# Side-chain swaps in a nanobody against an HTH luxR-type protein

The target is an HTH luxR-type domain-containing protein from Streptomyces.

Target sequence: MAAGDAVITPGLTRALIDAVRQQRTTHPLHQASGLDTLTGREHDVLIAAASGWSNAEIAERLSIAPTTVKTHVSNILAKIGARARVQAVAFAYESGLIRPAA

Starting nanobody, numbered sequentially along the chain: EVQLQASGGGLVQAGGSLRLSCAASRSIGIGYFFGWYRQAPGKQRELVASIFGYTTTIYPDSVKGRFAISRDNAENTVYLQMNSLKPEDTAVYYCNTEISPRGSFWGQGTQVTVSS

Predicted starting complex, target first:
């Protein structure tokens, strides 16, 4: 995935299906940028945060220290390029890590 | 809101194995916490295994190495594999799930009896 690719115009320069030079890469959501770099525990912490658990609830249910939860959240934010928890939640839904309740 | 049904209990000799199942009445996501608890007569209910997400499992020392919890999200079912059973494991076993902020849900118990 070309993470540095700038969007110049919506209708990029032509032309044409270009073979689309482009479609060979799967759908952009395979671009799980950042998600691949999370450890298993960081995955579980992100899942808990995106499911609405507070840091205190995460600490209790995963049996880890509250300061450790805080560190995991900080590391997750850095790895996925988020500035705040709400962006990490959005990331979890956009990447397919969490699906909306049916 | 979520109904849980535990099954798989029974009578087994010491050293034997049982597998408990906890089926959920609706689709449950990876964000649900699941726990198996047990309560012997005259004792307080205690956690024997829990699972969250993909990798986080917790076991008290009394069952560590003998019990294993797993989940099958496609089947909406959580399992407890109990090996090397001892008479002290005799209890009613309950499954539980939690999701913030919706709360906590419990299944009916299933009896496990381990004869010496």
């Amino acid at each position: 995935m070309a993470a540095g690719d700038a969007v110049i115009t919506p209708g990029l320069t032509r032309a044409l299906i270009d073979a689309v030079r482009q479609q060979r890469t799967t759908h952009p959501l395979h671009q799980a940028s950042g998600l691949d770099t999370l450890t298993g525990r960081e995955h579980d912490v992100l899942i808990a945060a995106a499911s609405g658990w507070s840091n205190a609830e995460i600490a209790e249910r995963l049996s880890i220290a509250p300061t450790t939860v805080k560190t995991h959240v900080s590391n997750i934010l850095a790895k996925i390029g988020a500035r705040a928890r709400v962006q990490a939640v959005a990331f979890a839904y956009e990447s397919g890590l969490i699906r909306p309740a049916a | 809101e979520v109904q849980l049904q535990a099954s798989g209990g029974g009578l087994v000799q010491a050293g034997g194995s049982l597998r408990l199942s906890c089926a959920a009445s609706r689709s449950i996501g990876i964000g649900y916490f699941f726990g198996w608890y047990r309560q012997a007569p005259g004792k307080q209910r205690e956690l024997v295994a829990s699972i969250f997400g993909y990798t986080t499992t917790i076991y008290p020392d009394s069952v560590k190495g003998r019990f294993a919890i797993s989940r099958d999200n496609a089947e909406n079912t959580v399992y407890l594999q109990m090996n090397s059973l001892k008479p002290e494991d005799t209890a009613v076993y309950y499954c539980n799930t939690e999701i913030s902020p919706r709360g906590s849900f419990w299944g009916q118990g299933t009896q496990v009896t381990v004869s010496s």

All structures and binding changes here are computed, not measured, and reflect how a structure prediction model rates each mutant's interface.

## The three CDR loops

What happens when the nanobody takes Thr55→Ser in CDR2 and Ser100→Asn in CDR3?

Prediction: The mutant ranks about level with the parent sequence, which stays. Ser55 retains threonine's hydroxyl and its hydrogen bonds to the target's Asp44, and adds one to the Gly40 backbone. Asn100 still meets the target's Gly52 and Trp53 but loses a hydrogen bond to Glu57.

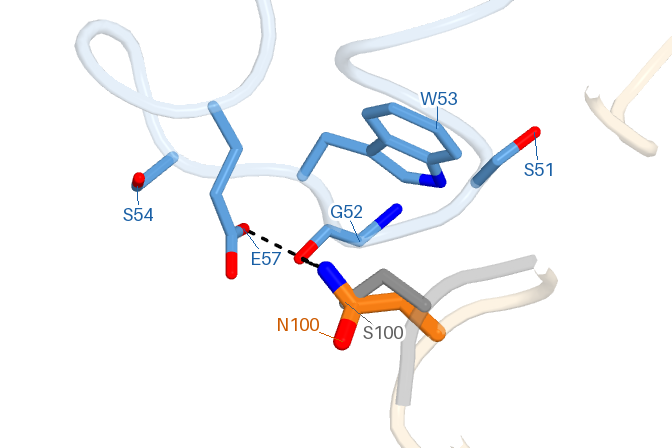
Ser100→Asn near the target's Gly52, Trp53 and Glu57, with the old side chain gray, the new one orange and target residues blue. Throughout, dashed lines are the polar contacts of just the one model drawn; a bond that most other predictions lack is treated as absent in the text.

How does Ile30→Leu in CDR1 fare alongside Tyr54→Ser in CDR2?

Prediction: Predicted affinity is essentially unchanged, and neither swap is kept. Leucine, similarly hydrophobic, rests on the target's Ile47 as isoleucine does. Ser54 gives up the ring's contact with Ile47 but preserves the backbone hydrogen bond to the target's Asp44, which suggests that the ring is dispensable.

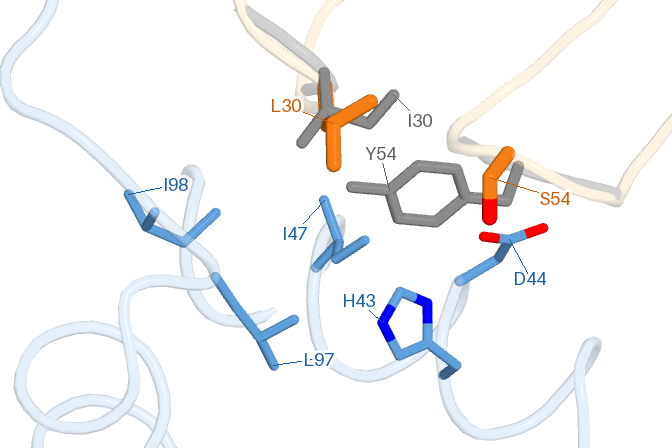
Tyr54→Ser and Ile30→Leu with the target's His43, Asp44 and Ile47.

What is the effect of two new charges, Gly31→Lys in CDR1 and Tyr54→Asp?

Prediction: This mutant ranks lower and is set aside. In the parent sequence, Gly31 grazes the target's Ile47, Ser51 and Trp53, while the Tyr54 backbone bonds to its Asp44. The mutant has no reliable modelled pose. A carboxylate so near Asp44 could be repelled, although the lysine may also be responsible.

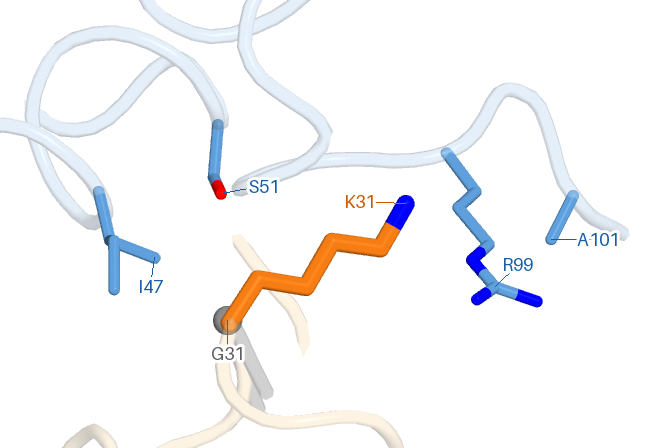
Gly31→Lys beside the target's Ile47 and Ser51.

What does Ser100→Asn do alone?

Prediction: The ranking holds roughly steady, so Ser100 remains. Asparagine again keeps the hydrogen bond to the target's Gly52 backbone and the contact with Trp53, while losing the bond to Glu57. That bond appears to matter little.

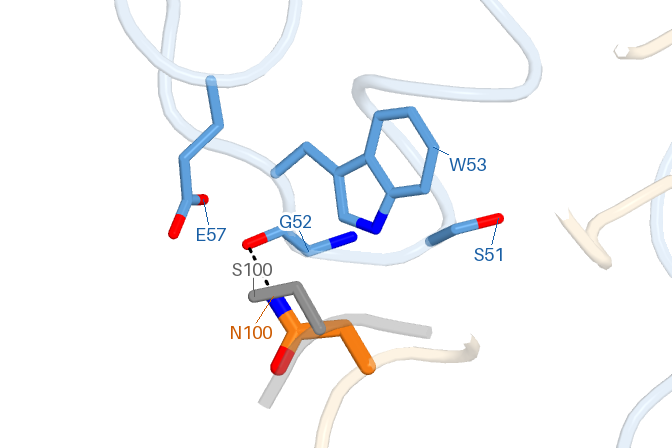
Ser100→Asn with the target's Gly52, Trp53 and Glu57.

How does the interface respond to Gly53→Arg in CDR2 with Ile99→Val in CDR3?

Prediction: Predicted affinity is lower, and the pair is dropped. The nanobody's Gly53 lies lightly against the target's Asp44 and Ile47, and Ile99 only brushes its Ser51 and Trp53. Although arginine might seem a natural partner for Asp44, no dependable pose emerges. It may lack room where glycine sits, but the valine's effect cannot be separated.

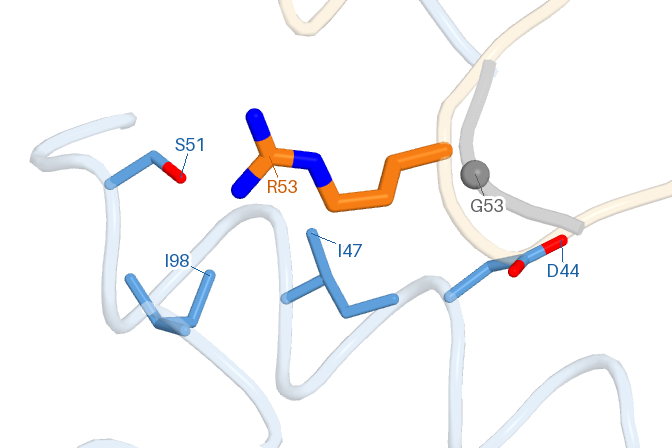
Gly53→Arg near the target's Asp44 and Ile47, with the mutant laid onto the parent's pose.

## CDR1, CDR2 and the target's Asp44 helix

Where does the CDR1 pair Gly31→Asn and Phe33→Leu rank?

Prediction: It ranks higher and becomes the parent sequence. Asn31 reaches the target's Ile98, whereas glycine offers only glancing contacts nearby. Leu33 stays against the target's Trp53 without phenylalanine's contact to Arg61 in this pose, and the nanobody's Ser100 loses its bond to the target's Gly52 backbone. The side chains may be better distributed along the surface, but neither swap can be credited alone.

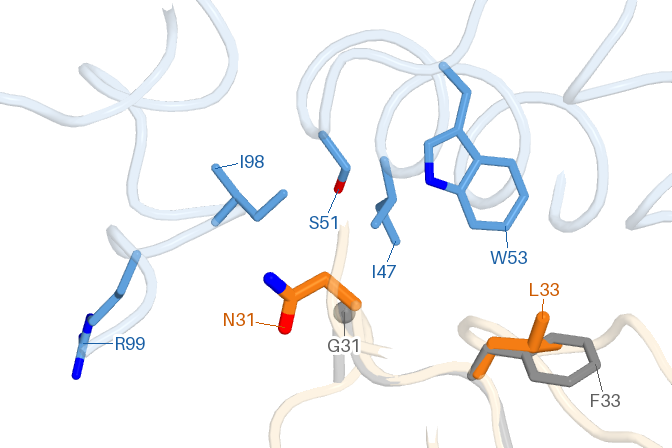
Gly31→Asn and Phe33→Leu near the target's Ser51, Trp53 and Ile98, with the old nanobody laid onto the new pose.

What follows from Thr56→Asp in CDR2 together with Ser100→Trp?

Prediction: The mutant ranks far lower and is discarded. Thr56 bonds to the target's Asp44 through both backbone and side chain and leans on Leu62, while Ser100 now has no consistent contact. The mutant cannot be placed with confidence. Aspartate would trade a hydrogen-bond donor for a negative charge facing Asp44, a plausible cause, though tryptophan's bulk could contribute.

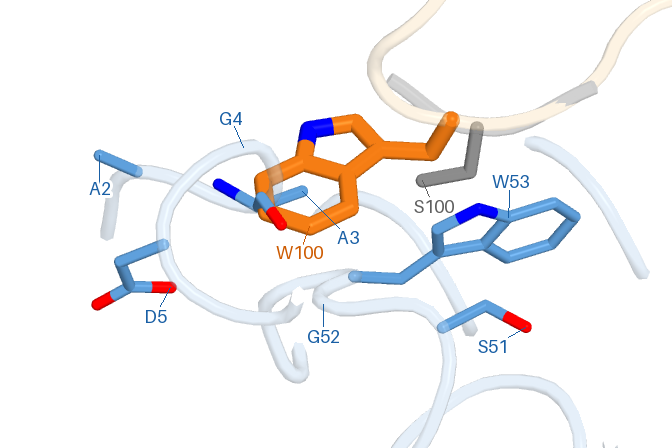
Ser100→Trp near the target's Ser51, Gly52 and Trp53, with the mutant laid onto the parent's pose.

What about the neighbouring swaps Gly53→His and Tyr54→Asn?

Prediction: Predicted affinity is much lower, so the parent sequence stands. Its Tyr54 now covers the target's His43, Ile47 and Leu97, with Gly53 just touching Asp44 and Ile47. The mutant's pose is uncertain. Both mutants that replace Gly53 fall in rank, hinting that the loop needs glycine's small size or backbone freedom, although each carries a second swap.

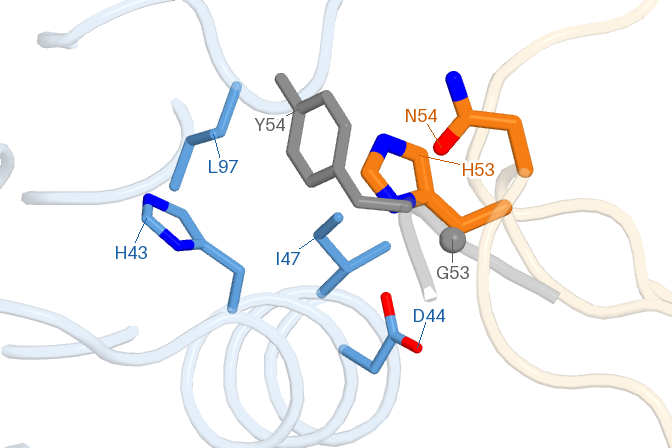
Gly53→His and Tyr54→Asn with the target's His43, Asp44, Ile47 and Leu97.

How does Tyr54→Ile compare on its own?

Prediction: The mutant ranks higher, and Ile54 is carried forward. It keeps the contact with the target's His43 and the backbone bond to Asp44, but no longer reaches Ile47 or Leu97. The contacts do not explain the gain; a compact, branched side chain may simply suit this loop's shape.

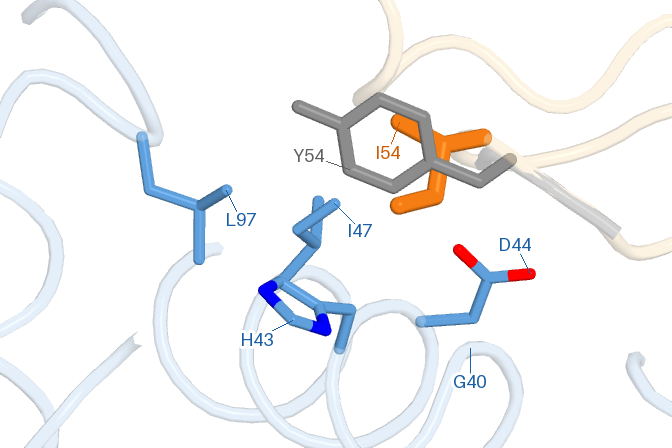
Tyr54→Ile among the target's His43, Asp44, Ile47 and Leu97.

What results from Leu33→Ala combined with Thr55→Tyr?

Prediction: Predicted affinity comes out lower, and both swaps are left behind. Ala33 touches the target's Trp53 and Arg61, as Leu33 does in the current parent, but with less hydrophobic surface. Tyr55 spreads over the target's Gly40, His43 and Asp44 and loses threonine's side-chain bond to Asp44. Either swap could be costly, even though the nanobody's Ser100 regains contacts with the target's Trp53 and Glu57.

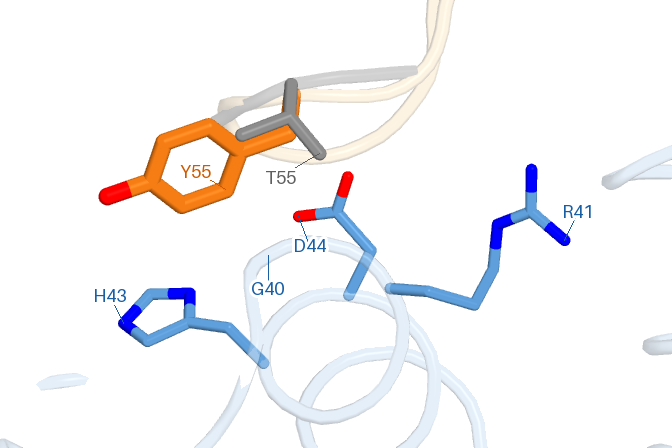
Thr55→Tyr against the target's Gly40, His43 and Asp44.

## CDR3 and the target's Trp53 and Arg61

What happens when Thr55→Ser is paired with Glu98→Phe in CDR3?

Prediction: This mutant ranks higher and takes over as the parent sequence. Ser55 preserves the bonds to the target's Asp44 and adds one to the Gly40 backbone. Position 98 exchanges a salt bridge with the target's Arg61 for packing against both Trp53 and Arg61. An aromatic ring suits their flat faces, and an exposed salt bridge is often worth little. Since Ser55 appeared earlier without a gain, Phe98 is the likelier contributor, though it is not tested alone.

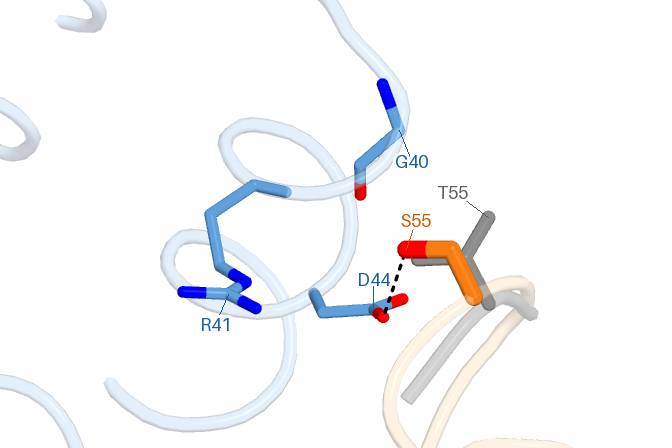
Thr55→Ser with the target's Gly40, Arg41 and Asp44.

How do the reversions Asn31→Gly and Phe98→Glu affect the design?

Prediction: Together they give a lower predicted affinity, so Asn31 and Phe98 stay. Glu98 restores the salt bridge to the target's Arg61 but no longer covers Trp53. Gly31 loses a faint contact with the target's Ile98, and the nanobody's Ser100 loses a bond to the target's Ser51 backbone. The result fits a preference for the ring without isolating it.

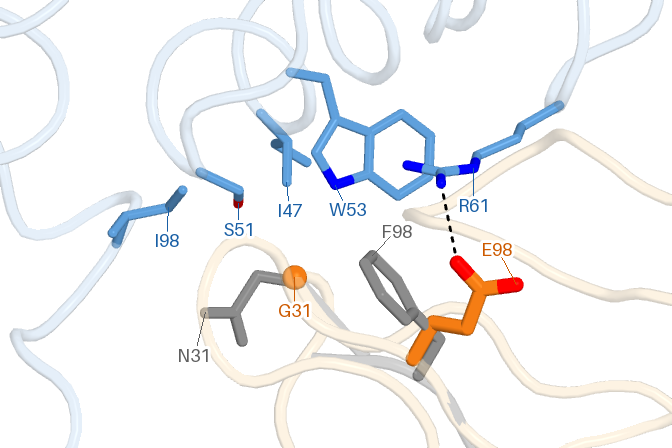
Phe98→Glu and Asn31→Gly with the target's Ser51, Trp53, Arg61 and Ile98.

## CDR2 and the edge of CDR1

Where do Thr56→Arg and Ile58→Thr leave the nanobody?

Prediction: They leave it ranked far lower, and neither is adopted. In the parent sequence, Thr56 bonds to the target's Asp44 and touches Leu62, while Ile58 lies on Leu62 and Ser63. No trustworthy pose is found for the mutant. Mutants with either charge at position 56 now fare badly, suggesting that a small, neutral hydroxyl side chain fits best, although both include another swap.

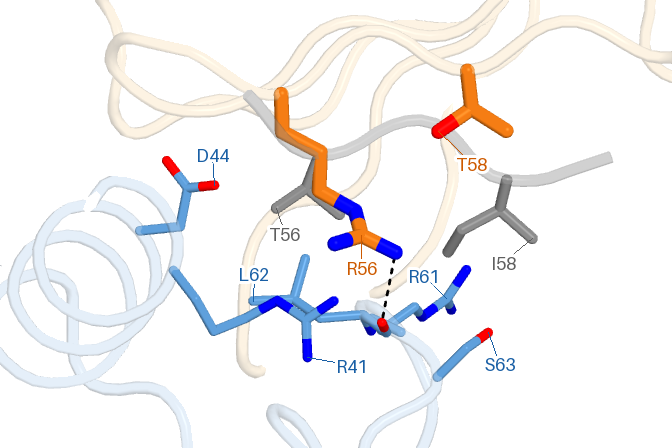
Thr56→Arg and Ile58→Thr near the target's Arg41, Asp44, Leu62 and Ser63.

What does Ile54→Lys change?

Prediction: Predicted affinity stays about the same, and Ile54 is retained. Lysine keeps the contact with the target's His43 and the backbone bond to Asp44, while positions 54 and 55 both stop packing against its Gly40. No salt bridge forms. Lysine's hydrocarbon stem can probably stand in for isoleucine.

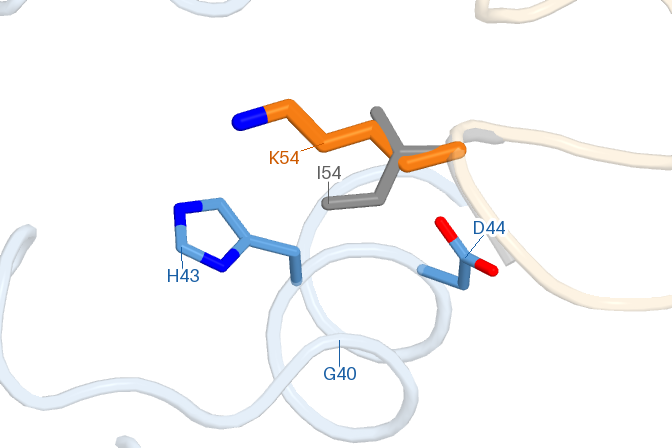
Ile54→Lys beside the target's Gly40, His43 and Asp44.

What is the outcome of Phe52→Ile, one hydrophobic CDR2 residue for another?

Prediction: The mutant ranks much lower and is rejected. Phe52 sits among the target's Asp44, Ile47, Ala48, Trp53 and Leu62, and with isoleucine the model finds no convincing placement. This single swap suggests that hydrophobicity is not enough, and that the pocket needs the ring's reach and flat shape.

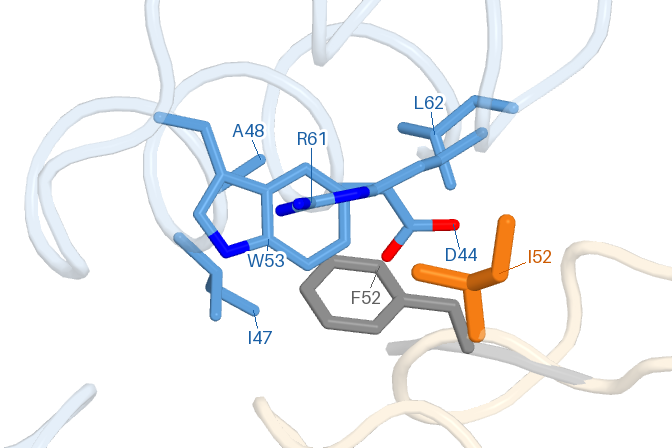
Phe52→Ile among the target's Asp44, Ile47, Ala48, Trp53 and Leu62, with the mutant laid onto the parent's pose.

How does Gly29→Glu in CDR1 fare?

Prediction: Predicted affinity is higher, making this the new parent sequence. Neither glycine nor glutamate contacts the target consistently, but the nanobody's Asn31 gains a hydrogen bond to the target's Ser51. The effect may be indirect, with the less flexible residue steadying CDR1.

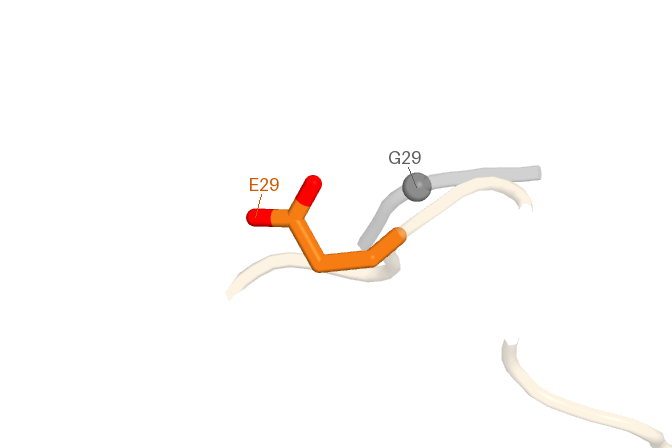
Gly29→Glu, with no target residue close enough to be drawn.

What comes of Ser55→Lys?

Prediction: The two sequences rank about equally, and Ser55 stays. Lysine loses serine's side-chain bonds to the target's Gly40 and Asp44, yet still lies against Gly40 and keeps the backbone bond to Asp44. The hydroxyl therefore seems optional here.

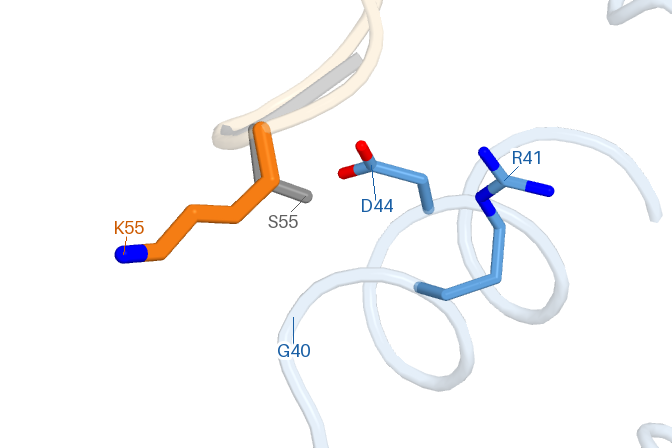
Ser55→Lys with the target's Gly40, Arg41 and Asp44.

How does Ile58→Thr perform with Phe98→Glu?

Prediction: The pair ranks lower and is not carried forward. Thr58 still meets the target's Leu62 and Ser63, with less nonpolar surface, and Glu98 again trades Trp53 packing for the Arg61 salt bridge. The nanobody's Thr56 gains a bond to the target's Arg41 and packs against Asp44, while Asn31 loses its bond to the target's Ser51. Reduced hydrophobic cover at either swapped position could explain the decline.

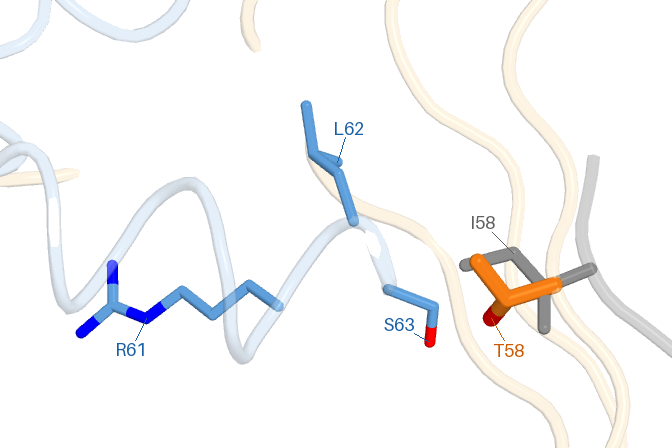
Ile58→Thr beside the target's Arg61, Leu62 and Ser63.

What does Ser55→Gly do?

Prediction: Predicted affinity is far lower, and the parent sequence is kept. Ser55 bonds to the target's Gly40 and Asp44, whereas the glycine mutant has no well-defined pose. Because lysine is tolerated, the missing hydroxyl is unlikely to be the whole cause. Glycine may forfeit the packing on Gly40 or loosen the backbone that grips Asp44.

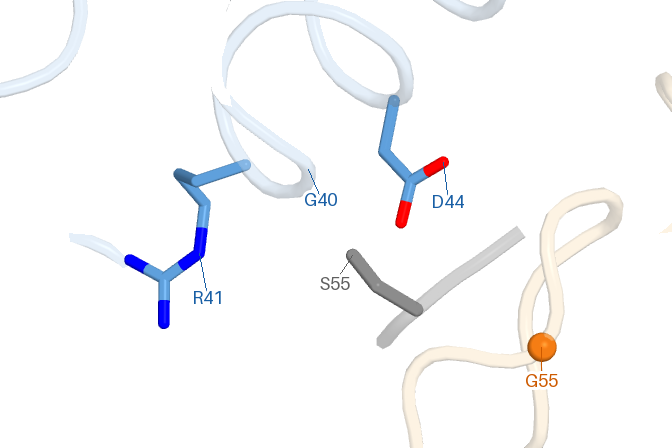
Ser55→Gly near the target's Gly40, Arg41 and Asp44, with the mutant laid onto the parent's pose.

## What the target wants from a binder

The best design carries Gly29→Glu, Gly31→Asn, Phe33→Leu, Tyr54→Ile, Thr55→Ser and Glu98→Phe. It ranks far higher than the starting nanobody, and its interface is predicted with confidence.

Final sequence: EVQLQASGGGLVQAGGSLRLSCAASRSIEINYLFGWYRQAPGKQRELVASIFGISTTIYPDSVKGRFAISRDNAENTVYLQMNSLKPEDTAVYYCNTFISPRGSFWGQGTQVTVSS

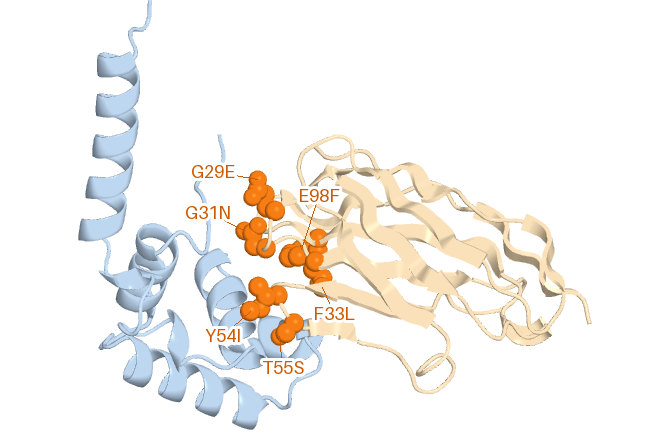
The whole final complex, with the target pale blue, the nanobody pale orange and side chains that differ from the start as orange spheres.

The predictions favor a CDR2 built around Phe52, whose ring fills the pocket lined by the target's Ile47, Ala48, Trp53 and Leu62. Beside it, the backbone of nanobody positions 54 to 56 bonds to the target's Asp44. Isoleucine or lysine suits position 54, and serine, threonine or lysine suits position 55. Paired swaps argue, less firmly, for keeping Gly53, the small hydroxyl side chain of Thr56 and the hydrophobic Ile58.

Over the target's Trp53 and Arg61, the predictions lean toward nonpolar cover from Leu33 and Phe98 rather than a salt bridge. In CDR1, they favor a hydrophobic residue at position 30 against the target's Ile47, Asn31 as a polar partner for its Ser51, and glutamate over glycine at position 29.

The clearest swaps to avoid are Phe52→Ile and Ser55→Gly, each of which sharply lowers predicted affinity alone. Bulk at position 53, charge at position 56 and aspartate or asparagine at position 54 are also suspect, though the evidence for these comes only from paired swaps.